# Antibody Fv design against a GIY-YIG nuclease family protein

Target, a GIY-YIG nuclease family protein: MSSYERIIGVAFRHEDKGVYSLLAPARHGQVLRLVIGCYPDDRDAAHKGEQGFITDRARFVTREEAREIVAWEMQRTTAVKLEHYPRLMNHSSHGFEPSHHATQIFSEDLW

Starting Fv, with heavy (HC) and light (LC) chains each numbered sequentially: VH: EVQLVESGGGLVKPGGSLKLSCAASGFTFKDYDMSWVRQTPEKRLELVAHIWKNGKDTYYPDTVKGRFTISRDNAKNTLYLQMSSLKSEDTAMYYCTRALRTYGTFAYWGQGTTLTVSS VL: DIVMTQSHKFMSTSVGDRVSITCKASQDVGEGLAWYQQRPGQSPKLLIYSADFRYTGVPDRFTGSGSGTDFTFTISSVQAEDLAVYYCQQGRYYPLTFGGGTKLEIK

Predicted starting complex, target first:
Amino acid sequence: MSSYERIIGVAFRHEDKGVYSLLAPARHGQVLRLVIGCYPDDRDAAHKGEQGFITDRARFVTREEAREIVAWEMQRTTAVKLEHYPRLMNHSSHGFEPSHHATQIFSEDLW
Amino acid sequence: EVQLVESGGGLVKPGGSLKLSCAASGFTFKDYDMSWVRQTPEKRLELVAHIWKNGKDTYYPDTVKGRFTISRDNAKNTLYLQMSSLKSEDTAMYYCTRALRTYGTFAYWGQGTTLTVSS
Amino acid sequence: DIVMTQSHKFMSTSVGDRVSITCKASQDVGEGLAWYQQRPGQSPKLLIYSADFRYTGVPDRFTGSGSGTDFTFTISSVQAEDLAVYYCQQGRYYPLTFGGGTKLEIK
């Protein structure tokens, strides 16, 4: 029996230093500033990796994977707005309209 | 060091076809999304085509959709743009670009190759 | 399509001055904004990504700020080599779109 996996925050997966995350309603810029602070000798640290999200199962997901998670969750809730994604509740009767990119999602789409 | 070298530009009559190439070096080509961006004579910059690293997903703005095809050969570290049904409006400098891994930002640009479409 | 508007096509300044270039998006693009420099005869070069992060090798005098629809690019102390056209670009929605450019002239 599966339960919904939920996006709970923004994350950055550094190419070789691990995953950094902040809970909603943080934006990716705040995670990137955290990464820069952790590596003061590497001015390029904030673009040596991938921006994505962290889930309630403690896993990093890419923007593409997060889009799939949110889409699957919306399908399973029969178009009921999801309160944990306030922007989806506020933007469209169809829920998942804010992003034009067919394969990615942004924190601005969710909260 | 990252290098992107475009070739294949030239003078073409309206309705004609041309294929651009971009030789990439200095990075693991298969791990990056790639794009073609053009600069018109009026100096406007426009996305022409985008190809994701999986080689399957592509994007074309309406101005070129159906006429242009972006493709990549990861074994040869080469990006291509096949152009057909060319119009005078396609006259521009064409740049090969490497995107940042995770969002639509063009981190590296080649030196460009010129396409002129003229009678 | 999202229209990116740079209200000034030309700006004139002197070495050592502070200059700011603005960019407005026709819809909310969040932090998905980049700034590029194109010197005469050269290809564009990325300066700022994600609204306010400097890319590799970009001097500290170049900064970006803003989110949503209103963005600003600032050169804190202009140098002679900063003669260029500066473009903003939104990266949130396809088609990715550029501003019309602002040409900075150095007296």

All structures and binding outcomes here are computed, and none has been tested experimentally.

## Mutant 1

LC p.Asp28Asn + LC p.Phe53Ser. In CDR-L1, Asp28 grazes target Arg87; in CDR-L2, Phe53 rests against target Gly29, Leu32, Arg33, Ile36 and Ala46. Swapped into the starting design, the pair severely impairs predicted binding. No reliable pose emerges, probably because serine cannot cover that largely nonpolar patch.

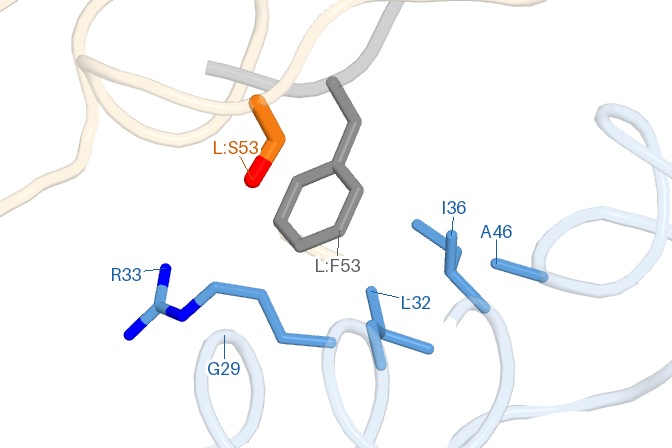
LC p.Phe53Ser, old side chain gray and new orange, with target Gly29, Leu32, Arg33, Ile36 and Ala46 in blue. Here and below, any dashes link polar atoms that lie close in one sampled model; the description keeps to bonds found in a majority of the models.

## Mutant 2

HC p.Asp57Asn + LC p.Thr56Tyr + LC p.Tyr93Ser. Asp57 (CDR-H2) brushes target Thr103, Thr56 (CDR-L2) hydrogen-bonds to target Asp44 and His47, and Tyr93 (CDR-L3) contacts target Ser99. The modelled interaction suffers. Asn57 meets target Ala102 and Thr103, but Ser93 only skims Ser99, and Tyr56 leans on Asp44 without threonine's hydrogen bonds, a plausible cost.

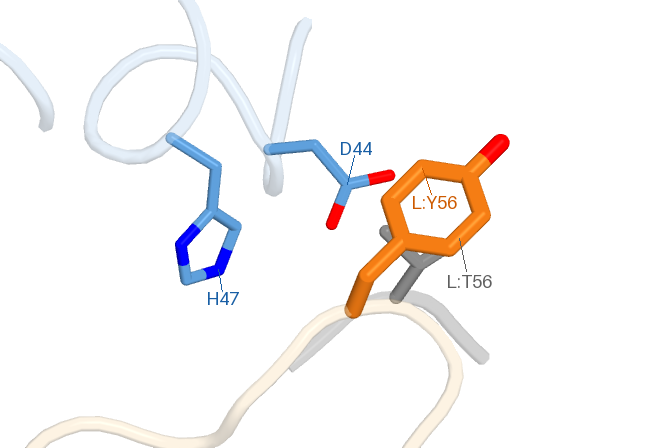
LC p.Thr56Tyr beside target Asp44 and His47.

## Mutant 3

LC p.Glu31His + LC p.Tyr55Ser. Glu31 (CDR-L1) hydrogen-bonds to the target's Gly29 backbone, near the like-charged Glu108; Tyr55 (CDR-L2) lies against target His47. Relative to the start, the swaps greatly weaken the predicted association. The model finds no dependable pose, perhaps because that bond and the aromatic contact go together.

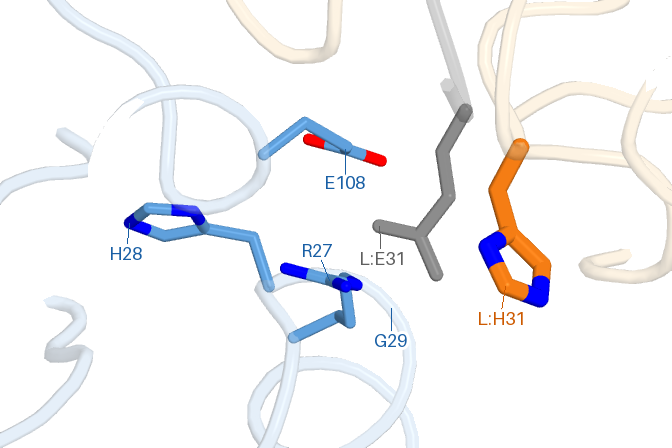
LC p.Glu31His with target Arg27, His28, Gly29 and Glu108.

## Mutant 4

LC p.Glu31Tyr + LC p.Tyr55Glu replaces the same partners of target Gly29 and His47. Predicted binding deteriorates. Tyr31 contacts target Arg27 and Glu108, and Glu55 hydrogen-bonds to His47. However, the pose shifts, the Gly29 bond disappears, and LC Tyr49 loses a hydrogen bond to His47. The new contacts apparently do not compensate.

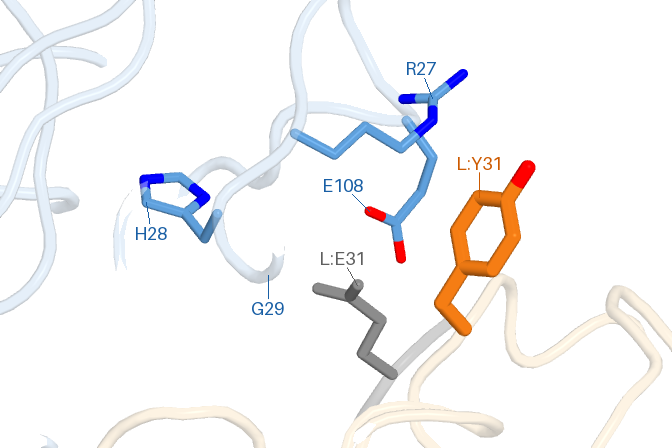
LC p.Glu31Tyr with target Arg27, His28, Gly29 and Glu108.

## Mutant 5

HC p.Tyr103Leu + LC p.Gly30Pro + LC p.Tyr49Ser. Tyr103 (CDR-H3) has no consistent partner, Gly30 (CDR-L1) grazes target Glu108, and framework Tyr49 presses against target His47, hydrogen-bonding to its side chain and backbone. The combination is a major setback for predicted binding, leaving no trustworthy pose. Serine is probably too short to hold His47, and proline may distort its loop.

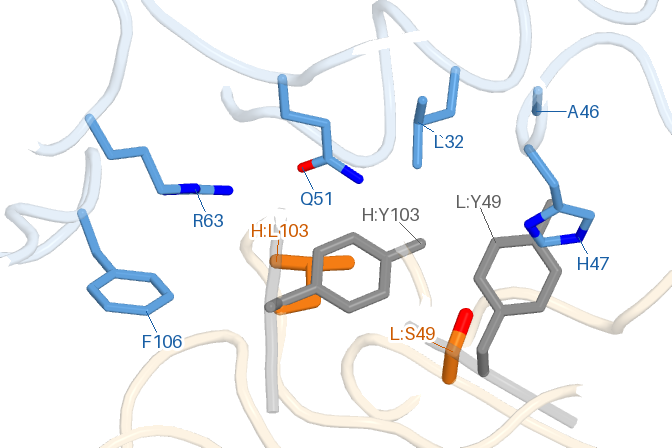
HC p.Tyr103Leu + LC p.Tyr49Ser with target Leu32, Ala46, His47, Gln51, Arg63 and Phe106.

## Mutant 6

LC p.Asp52Glu + LC p.Tyr55Phe. In CDR-L2, Asp52 forms a salt bridge with target Arg33, and Tyr55 contacts target His47. The change boosts predicted binding and becomes the best design so far. Both contacts survive, while LC Phe53 loses target Ala46. The contacts do not explain the gain, though Tyr55's hydroxyl appears dispensable.

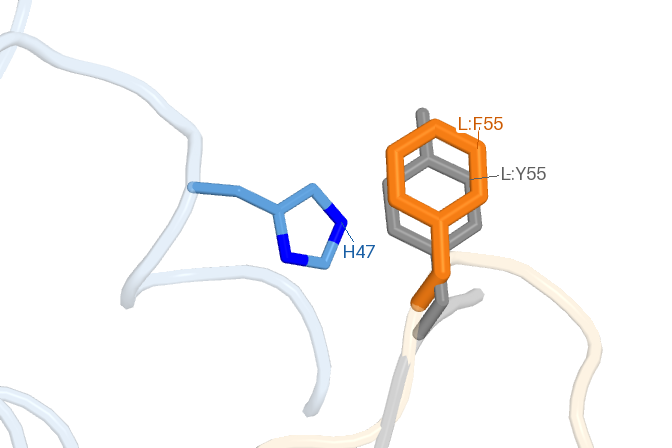
LC p.Tyr55Phe beside target His47.

## Mutant 7

HC p.Asp57Arg + LC p.Thr56Ile + LC p.Tyr94Arg. Asp57 now contacts target His101, Thr56 touches target Asp44 and hydrogen-bonds to His47, and Tyr94 (CDR-L3) skims target His100. The computed interaction suffers badly. Arg57 reaches target Thr103, and Arg94 bonds to the target's Ser99 backbone. Ile56 keeps its neighbors but lacks a hydroxyl, and LC Tyr49 no longer rests on His47. A looser hold on that histidine may be responsible.

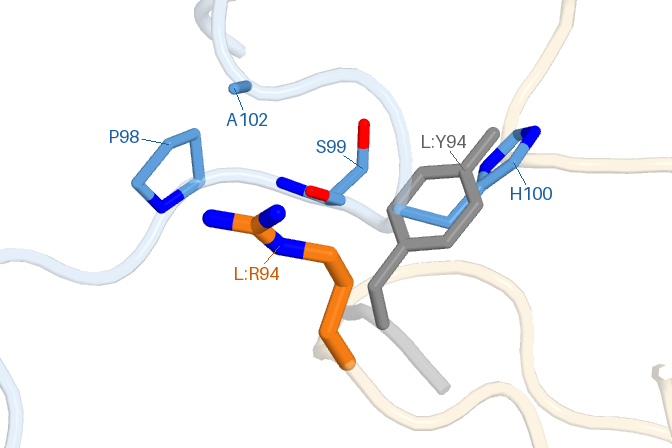
LC p.Tyr94Arg with target Pro98, Ser99, His100 and Ala102.

## Mutant 8

HC p.Asp57Asn + HC p.Arg101Leu. Asp57 contacts target His101, and Arg101 (CDR-H3) forms a salt bridge with target Glu50. The swaps strengthen the predicted association, and both carry forward. Asn57 meets target Thr103, Leu101 lies against Glu50, and HC Lys53 takes over the salt bridge. The design may thus add nonpolar contact without sacrificing charge pairing.

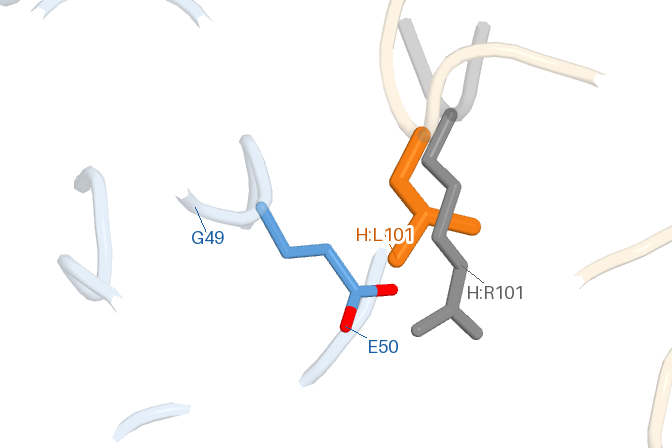
HC p.Arg101Leu beside target Gly49 and Glu50.

## Mutant 9

LC p.Tyr49Ile + LC p.Glu52Pro + LC p.Phe55Tyr. Tyr49 hydrogen-bonds to target Ala46 and His47, Glu52 pairs with target Arg33, and Phe55 contacts His47. Predicted binding deteriorates sharply, with no credible pose. Tyr55 was tolerated earlier, so the likelier causes are the loss of Tyr49's hydroxyl and a proline that removes the charge and constrains CDR-L2.

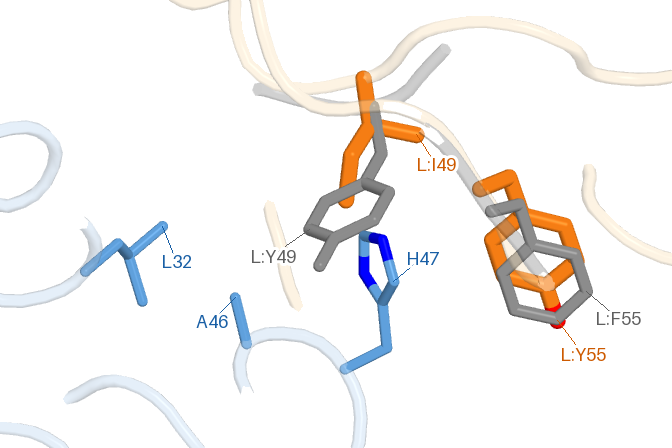
LC p.Tyr49Ile + LC p.Phe55Tyr with target Leu32, Ala46 and His47.

## Mutant 10

HC p.Trp52Asn + HC p.Tyr103Ile. Trp52 (CDR-H2) hydrogen-bonds to target Glu64 and Thr103, while Tyr103 now contacts target Phe106. The pair is roughly neutral for predicted binding and is not kept. Asn52 has no stable partner, Ile103 grazes target Gln104, and HC Lys53 loses its salt bridge. The contacts do not show why these losses cost so little.

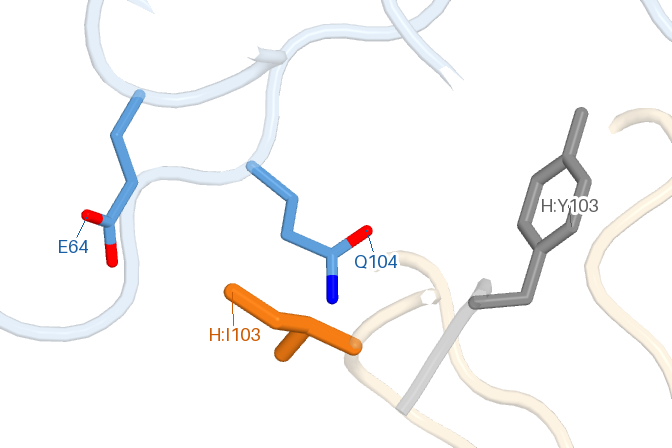
HC p.Tyr103Ile near target Glu64 and Gln104, with the old binder laid onto the new pose.

## Mutant 11

HC p.Thr58Ile + HC p.Thr102Gly + HC p.Gly104Asn. Thr102 (CDR-H3) contacts target Gln51; Thr58 (CDR-H2) and Gly104 (CDR-H3) have no lasting partners. The swaps boost predicted binding, giving a new best design so far. Ile58 stays unengaged, but Gly102's backbone hydrogen-bonds to target Arg63, and Asn104 bonds to target Gln104. HC Leu101 gains a backbone-to-backbone bond with Gln51, and HC Tyr103 trades target Phe106 for Phe12. Glycine's flexibility may let the loop settle closer, though no swap is tested alone.

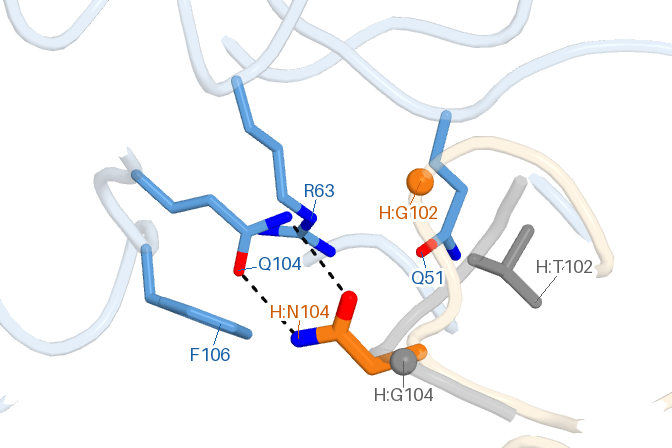
HC p.Thr102Gly + HC p.Gly104Asn with target Gln51, Arg63, Gln104 and Phe106.

## Mutant 12

HC p.Trp52Asn + LC p.Gly32Gln. Trp52 hydrogen-bonds to target Glu64 and touches Gln104; Gly32 (CDR-L1) has no regular contact. The modelled interaction is essentially unaffected, and neither swap is kept. Asn52 preserves the Glu64 bond, HC Asn57 also bonds there, and Gln32 reaches target Phe106. The large tryptophan ring seems unnecessary.

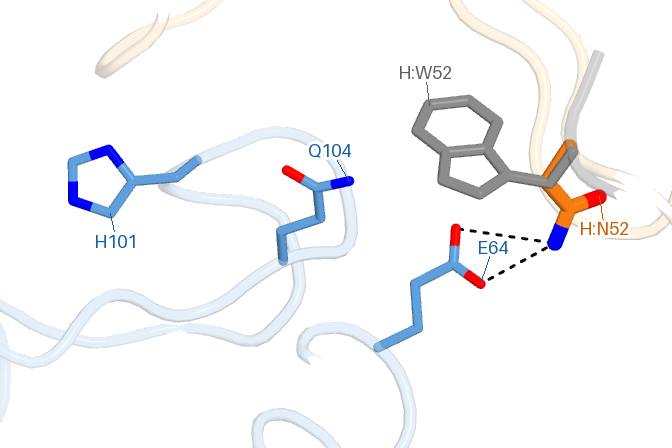
HC p.Trp52Asn with target Glu64, His101 and Gln104.

## Mutant 13

HC p.Tyr103Thr + LC p.Gly32Gln. Tyr103 contacts target Phe12, Leu32 and Gln51 and hydrogen-bonds to the Ala46 backbone; Gly32 is unengaged. The pair hardly alters the predicted association and is dropped. Thr103 retains only Gln51, and Gln32 meets target Phe106. New hydrogen bonds from LC Tyr49 to Ala46 and LC Ser50 to Gln51 may offset the missing ring.

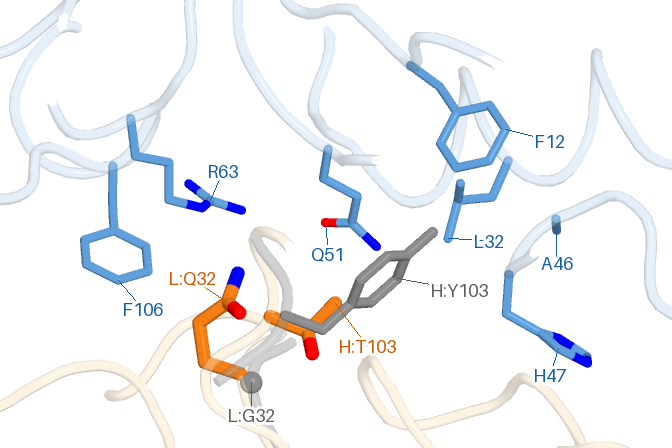
HC p.Tyr103Thr + LC p.Gly32Gln with target Phe12, Leu32, Ala46, His47, Gln51, Arg63 and Phe106.

## Mutant 14

HC p.Asn57Leu + LC p.Tyr49Phe + LC p.Phe53Met. Asn57 touches target Thr103, Tyr49 hydrogen-bonds to target His47, and Phe53 covers target Gly29, Leu32, Arg33 and Ile36. Predicted binding deteriorates greatly. Leu57 adds contact with target Glu64, but Phe49 loses the hydrogen bonds, Met53 reaches only Leu32 and Ile36, and LC Thr56 loses its backbone bond to His47. Nonpolar bulk alone seems insufficient at these LC positions.

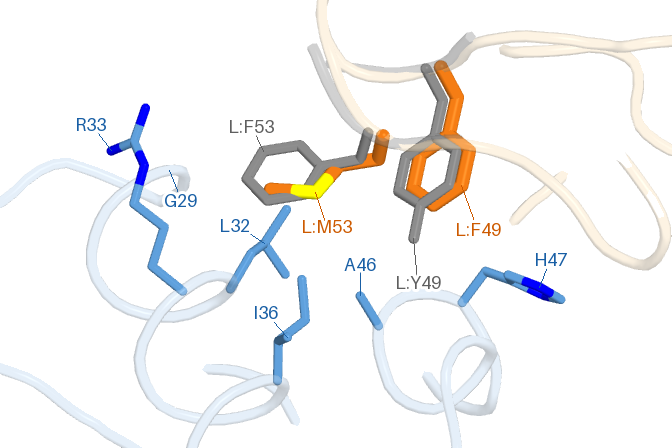
LC p.Phe53Met + LC p.Tyr49Phe with target Gly29, Leu32, Arg33, Ile36, Ala46 and His47.

## Mutant 15

HC p.Leu101Ile + LC p.Gly91Phe. Leu101 contacts target Glu50 and bonds to the Gln51 backbone; Gly91 (CDR-L3) brushes target Phe106. The pair is a setback for predicted binding. Phe91 still only skims Phe106, Ile101 loses the backbone bond, and HC Lys53 loses its Glu50 salt bridge, despite new bonds elsewhere in CDR-H3. Isoleucine's branching or phenylalanine's bulk may displace that loop.

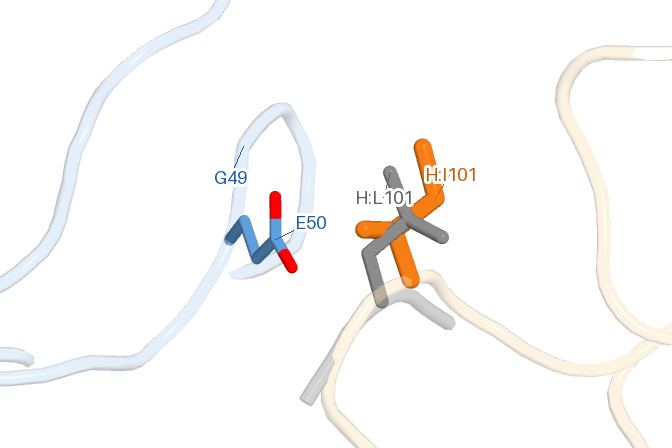
HC p.Leu101Ile beside target Gly49 and Glu50.

## Mutant 16

LC p.Tyr49Ile + LC p.Thr56Asn. Both original side chains hydrogen-bond to target His47, and Thr56 also touches target Asp44. The change impairs predicted binding. Ile49 still contacts His47, and Asn56 keeps Asp44 and its own backbone bond to His47. Neither side chain now bonds to the histidine, which likely explains the decline.

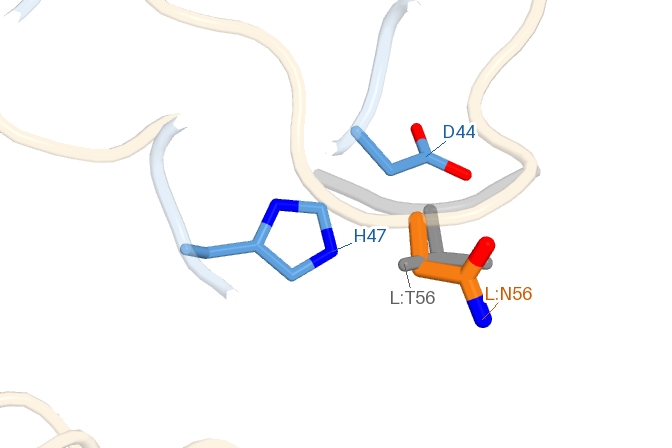
LC p.Thr56Asn beside target Asp44 and His47.

## Mutant 17

HC p.Lys30Ser + HC p.Asn54Asp + LC p.Gly32Gln. Lys30 (CDR-H1), Asn54 (CDR-H2) and Gly32 all lack persistent target contacts. The computed interaction is about the same, so the swaps are not kept. Ser30 and Asp54 remain unengaged, and Gln32 again touches target Phe106, apparently to little effect.

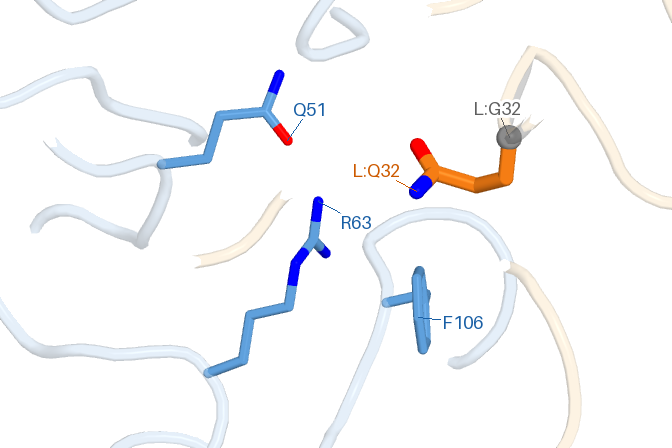
LC p.Gly32Gln with target Gln51, Arg63 and Phe106.

## Final design

Mutant 11, which includes the swaps of mutants 6 and 8, is the best overall, with a confidently modelled interface and far better predicted binding than the start.

Final sequence: VH: EVQLVESGGGLVKPGGSLKLSCAASGFTFKDYDMSWVRQTPEKRLELVAHIWKNGKNIYYPDTVKGRFTISRDNAKNTLYLQMSSLKSEDTAMYYCTRALLGYNTFAYWGQGTTLTVSS VL: DIVMTQSHKFMSTSVGDRVSITCKASQDVGEGLAWYQQRPGQSPKLLIYSAEFRFTGVPDRFTGSGSGTDFTFTISSVQAEDLAVYYCQQGRYYPLTFGGGTKLEIK

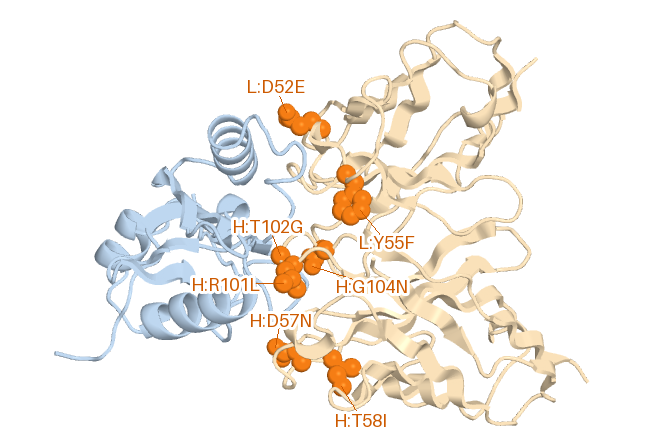
The final complex, target pale blue and binder pale orange, with side chains that differ from the start as orange spheres.

## What this target wants

The predictions favor holding target His47 with the hydroxyls of LC Tyr49 and LC Thr56 and a ring at LC 55. They also favor LC Phe53 on the helix bearing target Leu32 and Ile36, an acid at LC 52 facing target Arg33, and LC Glu31 bonded to target Gly29. In CDR-H3, the preferred combination is Leu101, Gly102 and Asn104, engaging target Glu50, Gln51, Arg63 and Gln104.

HC 52, HC 103 and LC 32 appear more tolerant, and added contact alone does not ensure a predicted gain. Although swaps were always tested in groups, the predictions argue against removing the hydroxyls around His47, losing the rings at LC 53 and LC 55, or placing proline at LC 30 or LC 52.